Client: The target is a STAS domain protein from a mine drainage metagenome: MDYEIIVDQDSVGTLRCQGRLTLPASGGFATVSDQMKATGCRTWIVDLSGVDFIDSAGMWTLLMMRDVVMQMNGRLTLSGAAGQVAKALRLTRFDDLIGVEP

The starting minibinder is: PSEEERRRARREMAELFRIAEMARGQLERVKREMPDIAEEIERLLRRLRRAVERARREPVTRRTVERLEEALMELFLEYILALSRAKRRRRAQ

Co-folded model of the target and the binder:
């Protein structure tokens, strides 16, 4: 999975993800978490519009990202989910818990 | 199964163990921070520990990788339900 972090002028962080949101790829999550913390942003959007597949590891990763942001007294929402990803979030009721933007 | 398939299964299992350890840490934090669901979280922690211990005792194959991944999904669903119930109780107060 490829990703980038974008911070706007209102200190809103966006984590833009591409490809498959799974954790079998080595070396990604701890680095993303550290980079999110380093920005100092407390409002986060995870942009899933480029993600075409999510499994249980990906869903745990989203919860862990939310936990990191909540520990900074912030909030994290998801946006852009489509296809299999949108269905997985809805069936698990994850969208009720974490907040999903259209 | 080919040697390449066995190597892939071992890499996938290692990643699942990393996910399980991170999930354990989050559950431990939530247990401390949300006493109203701490008993539910403790049950999830015990199930996670048993699933990991089972996976460590078994040969690493595609089937054992899939079993641990499925256990992690089941735990995810129950965890989401626990958090949602706690959120509703706080809004009702």
């Amino acid at each position: 999975m490829d990703y980038e972090i974008i911070v706007d002028q209102d200190s809103v962080g966006t984590l833009r993800c591409q490809g498959r949101l799974t954790l079998p790829a080595s070396g990604g999550f701890a680095t993303v978490s550290d980079q999110m913390k380093a920005t100092g942003c407390r409002t986060w959007i995870v942009d899933l519009s480029g993600v075409d597949f999510i499994d249980s590891a990906g869903m745990w990763t989203l919860l862990m990202m939310r936990d990191v942001v909540m520990q900074m007294n912030g909030r994290l929402t998801l946006s852009g989910a489509a296809g299999q990803v949108a269905k997985a979030l809805r069936l698990t009721r994850f969208d009720d818990l974490i907040g999903v933007e259209p | 199964p080919s040697e390449e398939e066995r190597r892939r299964a071992r890499r996938e299992m290692a990643e699942l163990f990393r996910i399980a350890e991170m999930a354990r840490g989050q559950l431990e934090r939530v247990k401390r921070e949300m006493p109203d669901i701490a008993e539910e979280i403790e049950r999830l922690l015990r199930r996670l520990r048993r699933a990991v211990e089972r996976a460590r005792r078994e040969p690493v194959t595609r089937r054992t990788v899939e079993r641990l991944e499925e256990a992690l999904m089941e735990l995810f669903l129950e965890y989401i339900l626990a958090l949602s119930r706690a959120k509703r109780r706080r809004r009702a107060q």

Consultant: All the structures and binding outcomes here are computational estimates, and none has been measured.

Client: Is binder Ile80 to Trp a gain-of-affinity change?

Consultant: No, it reduces predicted affinity. Ile80, on helix 3, rests against target Leu63, Arg93 and Phe94. With Trp, the binder cannot be placed reliably, perhaps because the indole is too bulky for that space.

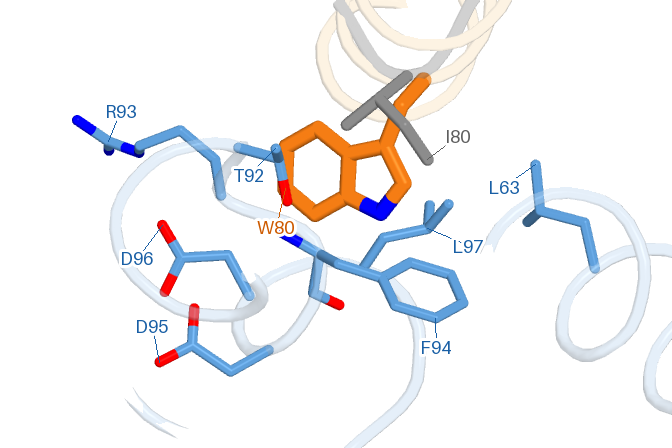
Ile80 to Trp, overlaid on the earlier pose, with the old side chain gray, the new one orange, and target residues including Leu63, Arg93 and Phe94 blue. Dashes in these pictures mark polar contacts in a single prediction; the discussion ignores those that don't recur across predictions.

Client: Does Phe76 to Tyr make a better or a worse binder?

Consultant: A worse one, by prediction. Phe76, on helix 3, lies against target Met59, Trp60, Leu63, Thr92 and Phe94. Tyr keeps most of these, trading Thr92 for Ser56. Its hydroxyl may be costly to bury in such a nonpolar patch.

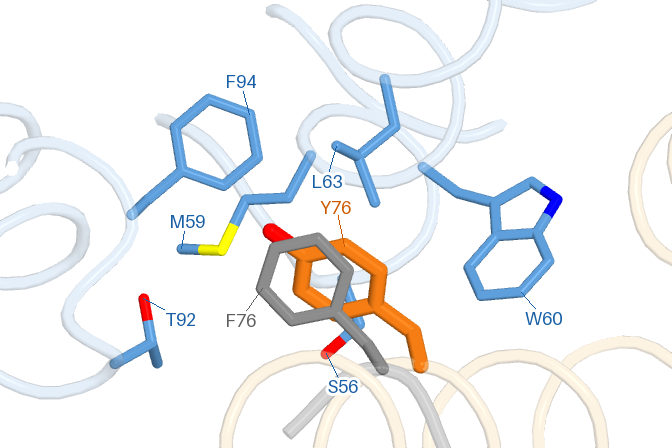
Phe76 to Tyr among target Ser56, Met59, Trp60, Leu63, Thr92 and Phe94.

Client: How does Ala23 to Met together with Phe76 to Tyr affect the favourability of binding?

Consultant: Computed favourability drops sharply. Ala23, on helix 1, originally touches target Trp60, as Phe76 does, but this variant has no dependable pose. It fares worse than Tyr alone, so Met may add crowding near Trp60.

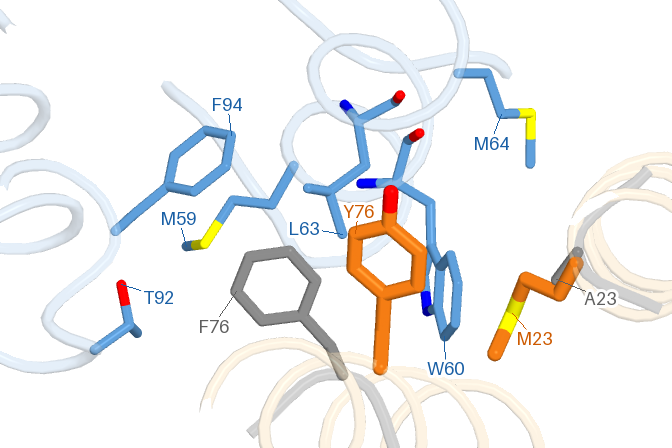
Ala23 to Met and Phe76 to Tyr, overlaid on the earlier pose, near target Trp60, Leu63 and Met64.

Client: How does Glu15 to Thr rank against the working design?

Consultant: Below it in predicted binding. Glu15, on helix 1, leans on target loop residues Leu23 and Pro24. With Thr, the binder's placement is uncertain. Thr branches close to the backbone, which may suit this helical position poorly.

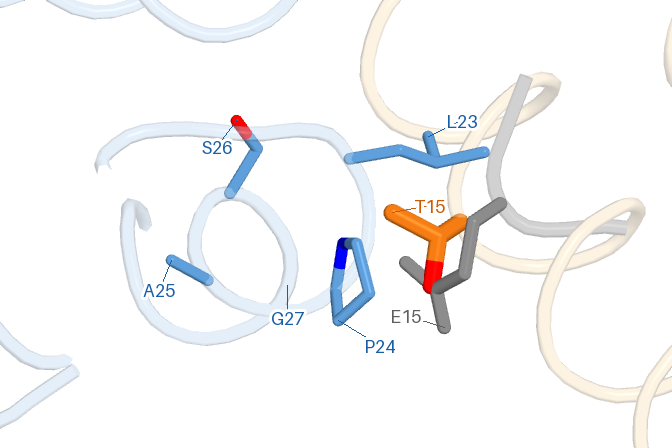
Glu15 to Thr beside target residues Leu23 through Gly27.

Client: Do Glu69 to Trp and Lys87 to Asp together gain affinity?

Consultant: No, expected affinity falls steeply. On helix 3, Glu69 sits near the like-charged target Asp55, and Lys87 grazes target Asp96 and Leu97. No trustworthy pose emerges afterwards. The bulk of Trp or repulsion between the new Asp and Asp96 could be responsible, but this variant cannot separate them.

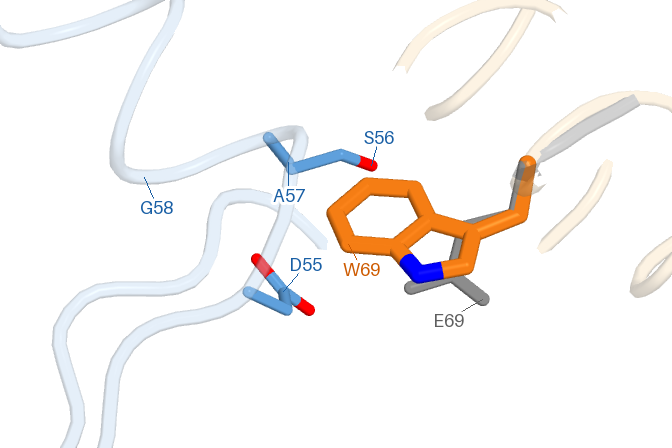
Glu69 to Trp, overlaid on the earlier pose, beside target Asp55 through Gly58.

Client: Is the binder better or worse with Ala23 to Val?

Consultant: Neither; predicted binding stays comparable. Val touches target Trp60 as Ala does, while binder Ile19 loses its contact with that ring. The extra bulk seems tolerated without benefit, so Ala stays.

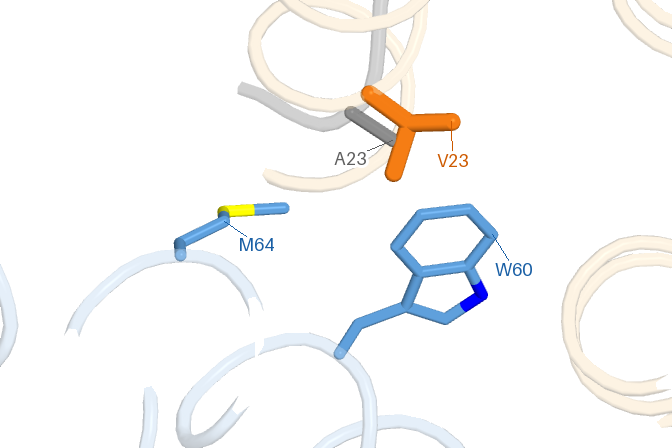
Ala23 to Val next to target Trp60 and Met64.

Client: What does Glu69 to Gln do to the favourability of binding?

Consultant: It is essentially unaffected in the model. Gln replaces the like-charge pairing with a hydrogen bond to target Asp55, and its backbone bonds to target Ser56. That looks helpful, so the contacts don't explain the tie. Glu stays.

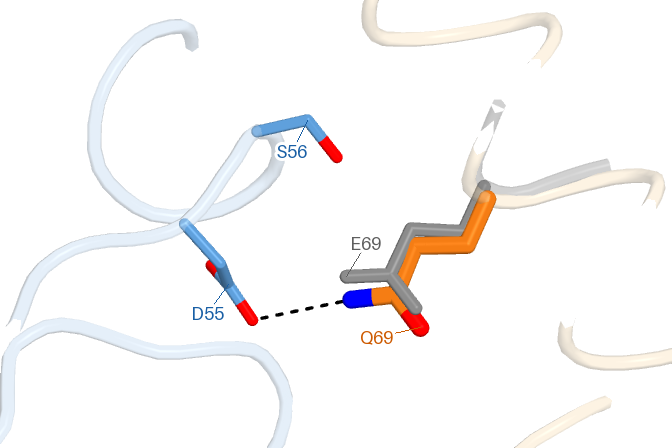
Glu69 to Gln beside target Asp55 and Ser56.

Client: Where does Glu69 to Arg rank?

Consultant: Far below the working design in computed binding. A positive charge in place of Glu might seem ideal beside target Asp55, but there is no reliable pose to show a salt bridge. Since Gln is tolerated, the length or charge of Arg may be the trouble.

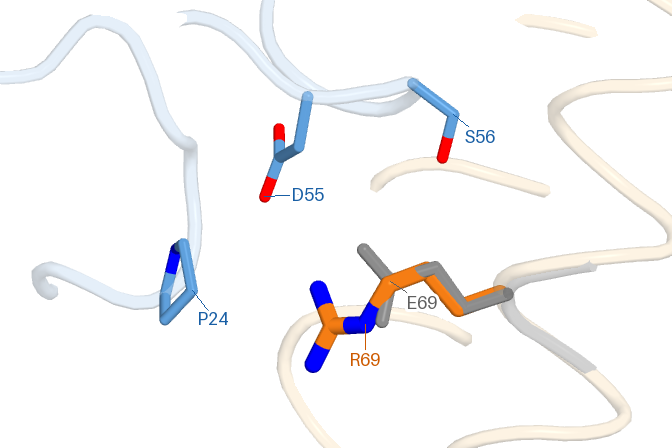
Glu69 to Arg, overlaid on the earlier pose, near target Pro24, Asp55 and Ser56.

Client: Does Arg29 to Gln raise affinity?

Consultant: No, modelled affinity declines. Arg29, on helix 1, forms a salt bridge with target Asp67. Neutral Gln cannot supply that charge pairing, which plausibly explains the loss, though the variant's bound arrangement is unresolved.

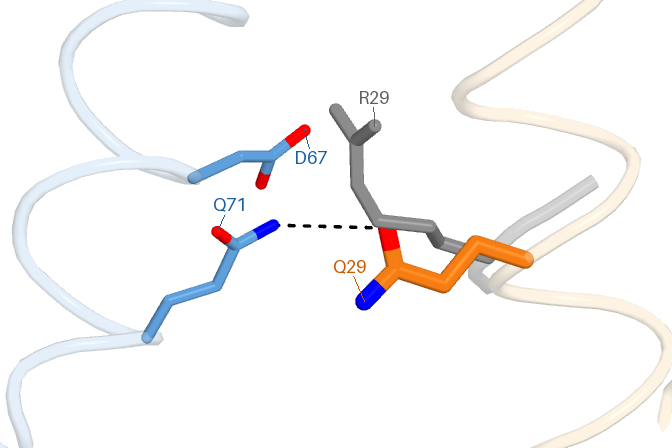
Arg29 to Gln near target Asp67 and Gln71.

Client: Do Ala23 to Arg and Phe76 to Ile make a better or a worse binder?

Consultant: A worse one is predicted. Both original residues touch target Trp60, and the new contacts cannot be assigned with confidence. Ile may underfill the space left by the aromatic ring, or Arg may push charge into a nonpolar area.

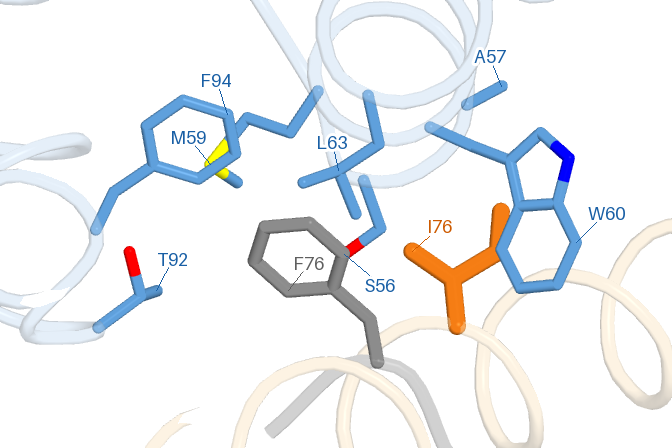
Phe76 to Ile among target residues including Met59, Trp60, Leu63 and Phe94.

Client: How does binding favourability respond to Glu15 to Asn plus Ser84 to Val?

Consultant: It goes up in the prediction, and this variant replaces the start as the working design. Asn15 keeps the contact with target Leu23 but drops Pro24. On helix 3, Ser84 only brushes target Leu97, whereas Val sits against target Asp96. Val may add useful packing, but neither change can take the credit alone.

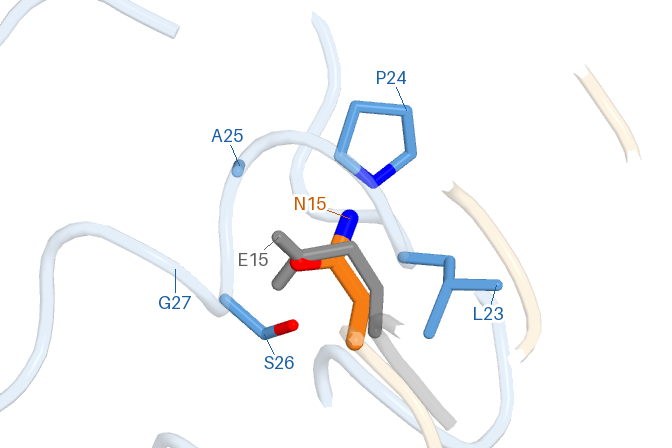
Glu15 to Asn beside target residues Leu23 through Gly27.

Client: How does Leu83 to Ile rank against this working design?

Consultant: Far below it in expected binding. Leu83, on helix 3, meets target Leu97, and with Ile the model finds no convincing placement. The two are equal in size and similarly nonpolar, so the position of the branch probably matters.

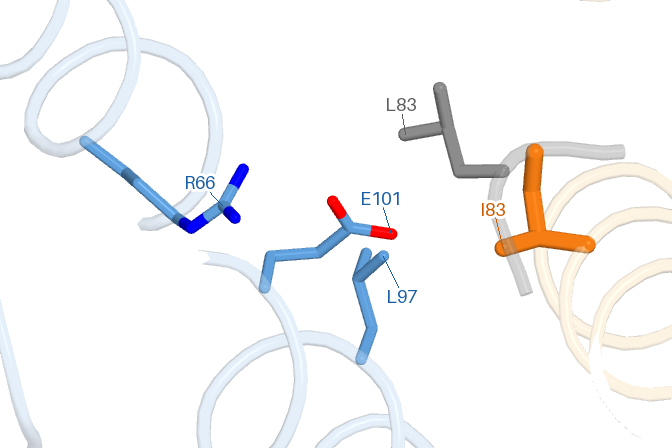
Leu83 to Ile near target Arg66, Leu97 and Glu101.

Client: Is Met73 to Gln a gain-of-affinity change?

Consultant: Yes, predicted affinity improves greatly, and the change is carried forward. Met73, on helix 3, simply rests on target Ser56. Gln hydrogen-bonds to target Asp55, Ser56 and the backbone of Ala57, and its own backbone also bonds to Ser56. An amide both donates and accepts hydrogen bonds, which likely suits this polar start of a target helix.

Contacts on helix 1 shift too. Binder Ile19 gains target Leu23 and Gly27, binder Glu12 and Asn15 leave Leu23, and binder Met22 moves from target Met64 to Trp60.

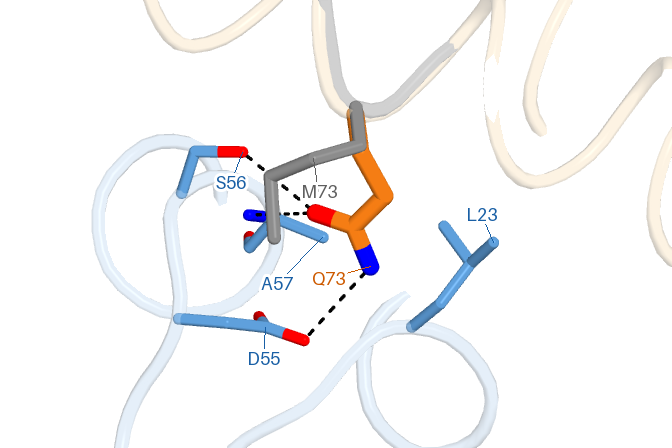
Met73 to Gln, with the old binder overlaid on the new pose, near target Leu23, Asp55, Ser56 and Ala57.

Client: Does Met22 to Leu leave the binder better or worse?

Consultant: Neither; computed binding is comparable. Both side chains reach from helix 1 to target Trp60, suggesting that either supplies enough nonpolar surface. The working design keeps Met.

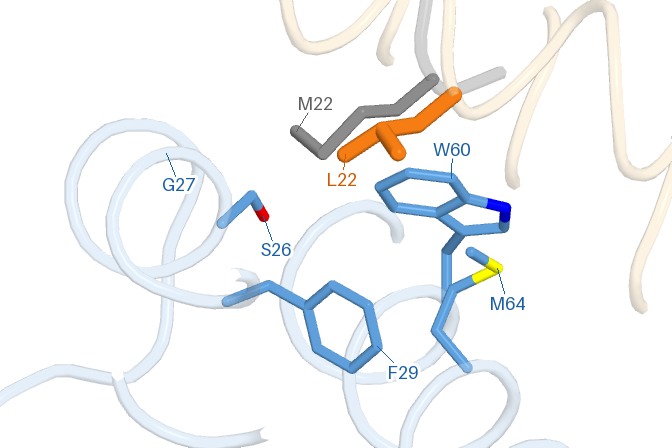
Met22 to Leu near target residues including Phe29, Trp60 and Met64.

Client: How is favourability affected by Ala23 to Trp with Gln26 to Leu?

Consultant: It falls a long way in the model. Trp23 presses on target Trp60, which Ala only skims. Gln26, also on helix 1, touches target Met64 and hydrogen-bonds to target Asp67, and Leu gives up both for Trp60. Binder Met22 regains Met64 and binder Lys87 bonds to the backbone of target Asp96, yet these don't compensate. The lost hydrogen bond or crowding around Trp60 could be to blame.

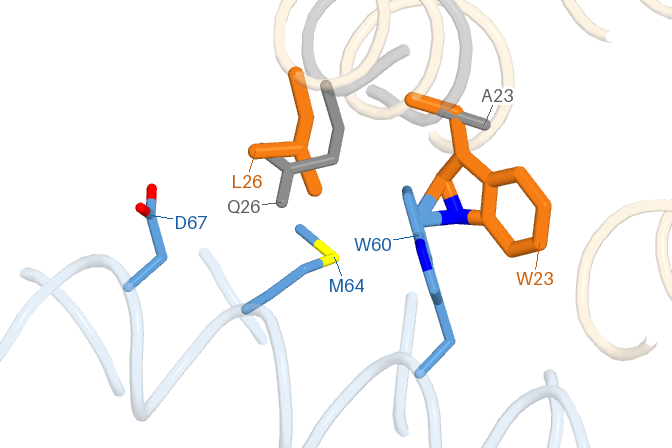
Ala23 to Trp and Gln26 to Leu beside target Trp60, Met64 and Asp67.

Client: Where does Lys87 to Val rank against the working design?

Consultant: Above it in predicted binding, so Val is kept. Lys87 lies against target Asp96, while Val makes only glancing contact with Asp96 and Leu97, which hardly explains a gain. The benefit may be indirect. Binder Asn15 now touches target Ser26 and bonds to its backbone, and binder Arg18 also hydrogen-bonds to Ser26. Meanwhile binder Leu16 loses target Leu23, and binder Ile19 loses target Ser26 and Gly27.

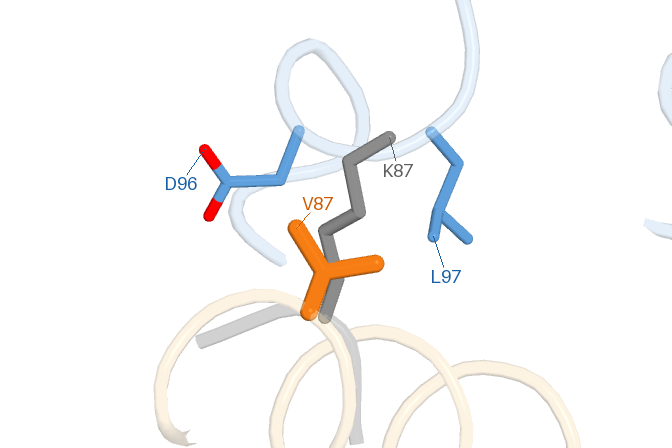
Lys87 to Val beside target Asp96 and Leu97.

Client: Does Ile80 to Leu increase affinity?

Consultant: No, it lowers expected affinity, so Ile stays. Leu retains Ile's contacts with target Met59 and Phe94 and adds Thr92. Binder Leu16 and Met22 pick up target Leu23 and Phe29 respectively, but binder Arg18 loses its hydrogen bond to target Ser26. That loss, or a poorer fit of Leu's shape, may outweigh the added packing.

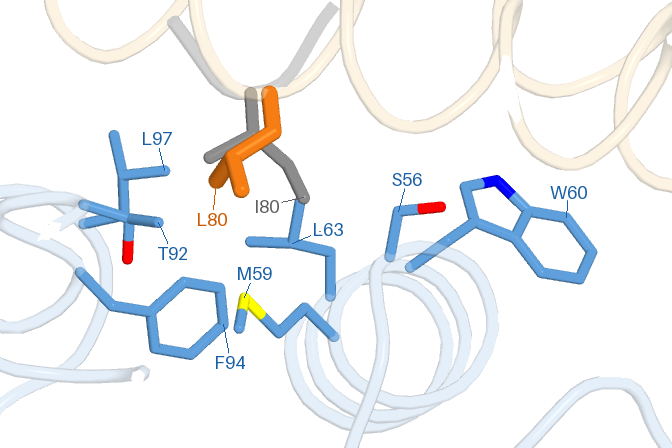
Ile80 to Leu among target residues including Met59, Thr92 and Phe94.

Client: Which design is best overall?

Consultant: The one combining Glu15 to Asn, Met73 to Gln, Ser84 to Val and Lys87 to Val. It is predicted to bind far better than the start, with a confidently modelled interface. Its sequence is: PSEEERRRARREMANLFRIAEMARGQLERVKREMPDIAEEIERLLRRLRRAVERARREPVTRRTVERLEEALQELFLEYILALVRAVRRRRAQ

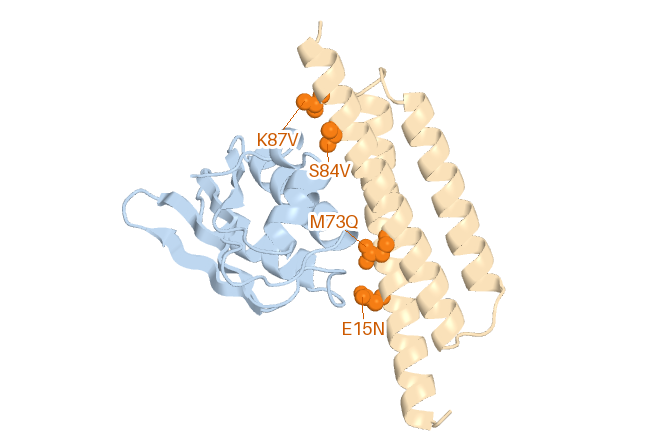
The final complex, with the target pale blue, the binder pale orange and side chains that differ from the start as orange spheres.

Client: What does this target want from a binder?

Consultant: The predictions favour a nonpolar centre bordered by hydrogen bonds. Binder Ile19, Met22, Ala23, Phe76 and Tyr79 gather around target Trp60. Binder Ile80 meets target Met59 and Phe94, and binder Leu83 and Val84 cover target Leu97. Shape appears to matter on helix 3, where Phe76, Ile80 and Leu83 each beat a close relative, while helix 1 tolerates Leu at 22 or Val at 23.

At the border, they favour Gln at 73 facing target Asp55, Ser56 and Ala57, and Val over Lys at 87. In the final model, binder Asn15 and Arg18 hydrogen-bond to target Ser26, and binder Gln26 to target Trp60 and Asp67. Binder Arg88 and Arg91 form salt bridges with target Asp96, though no variant tests them. Arg is preferred to Gln at 29 in the starting design, although its salt bridge is absent from the final model.

The predictions argue against Thr at 15, Arg at 69, Tyr at 76, Trp or Leu at 80, and Ile at 83. Large residues at 23 also look best avoided, though they appear only alongside other changes.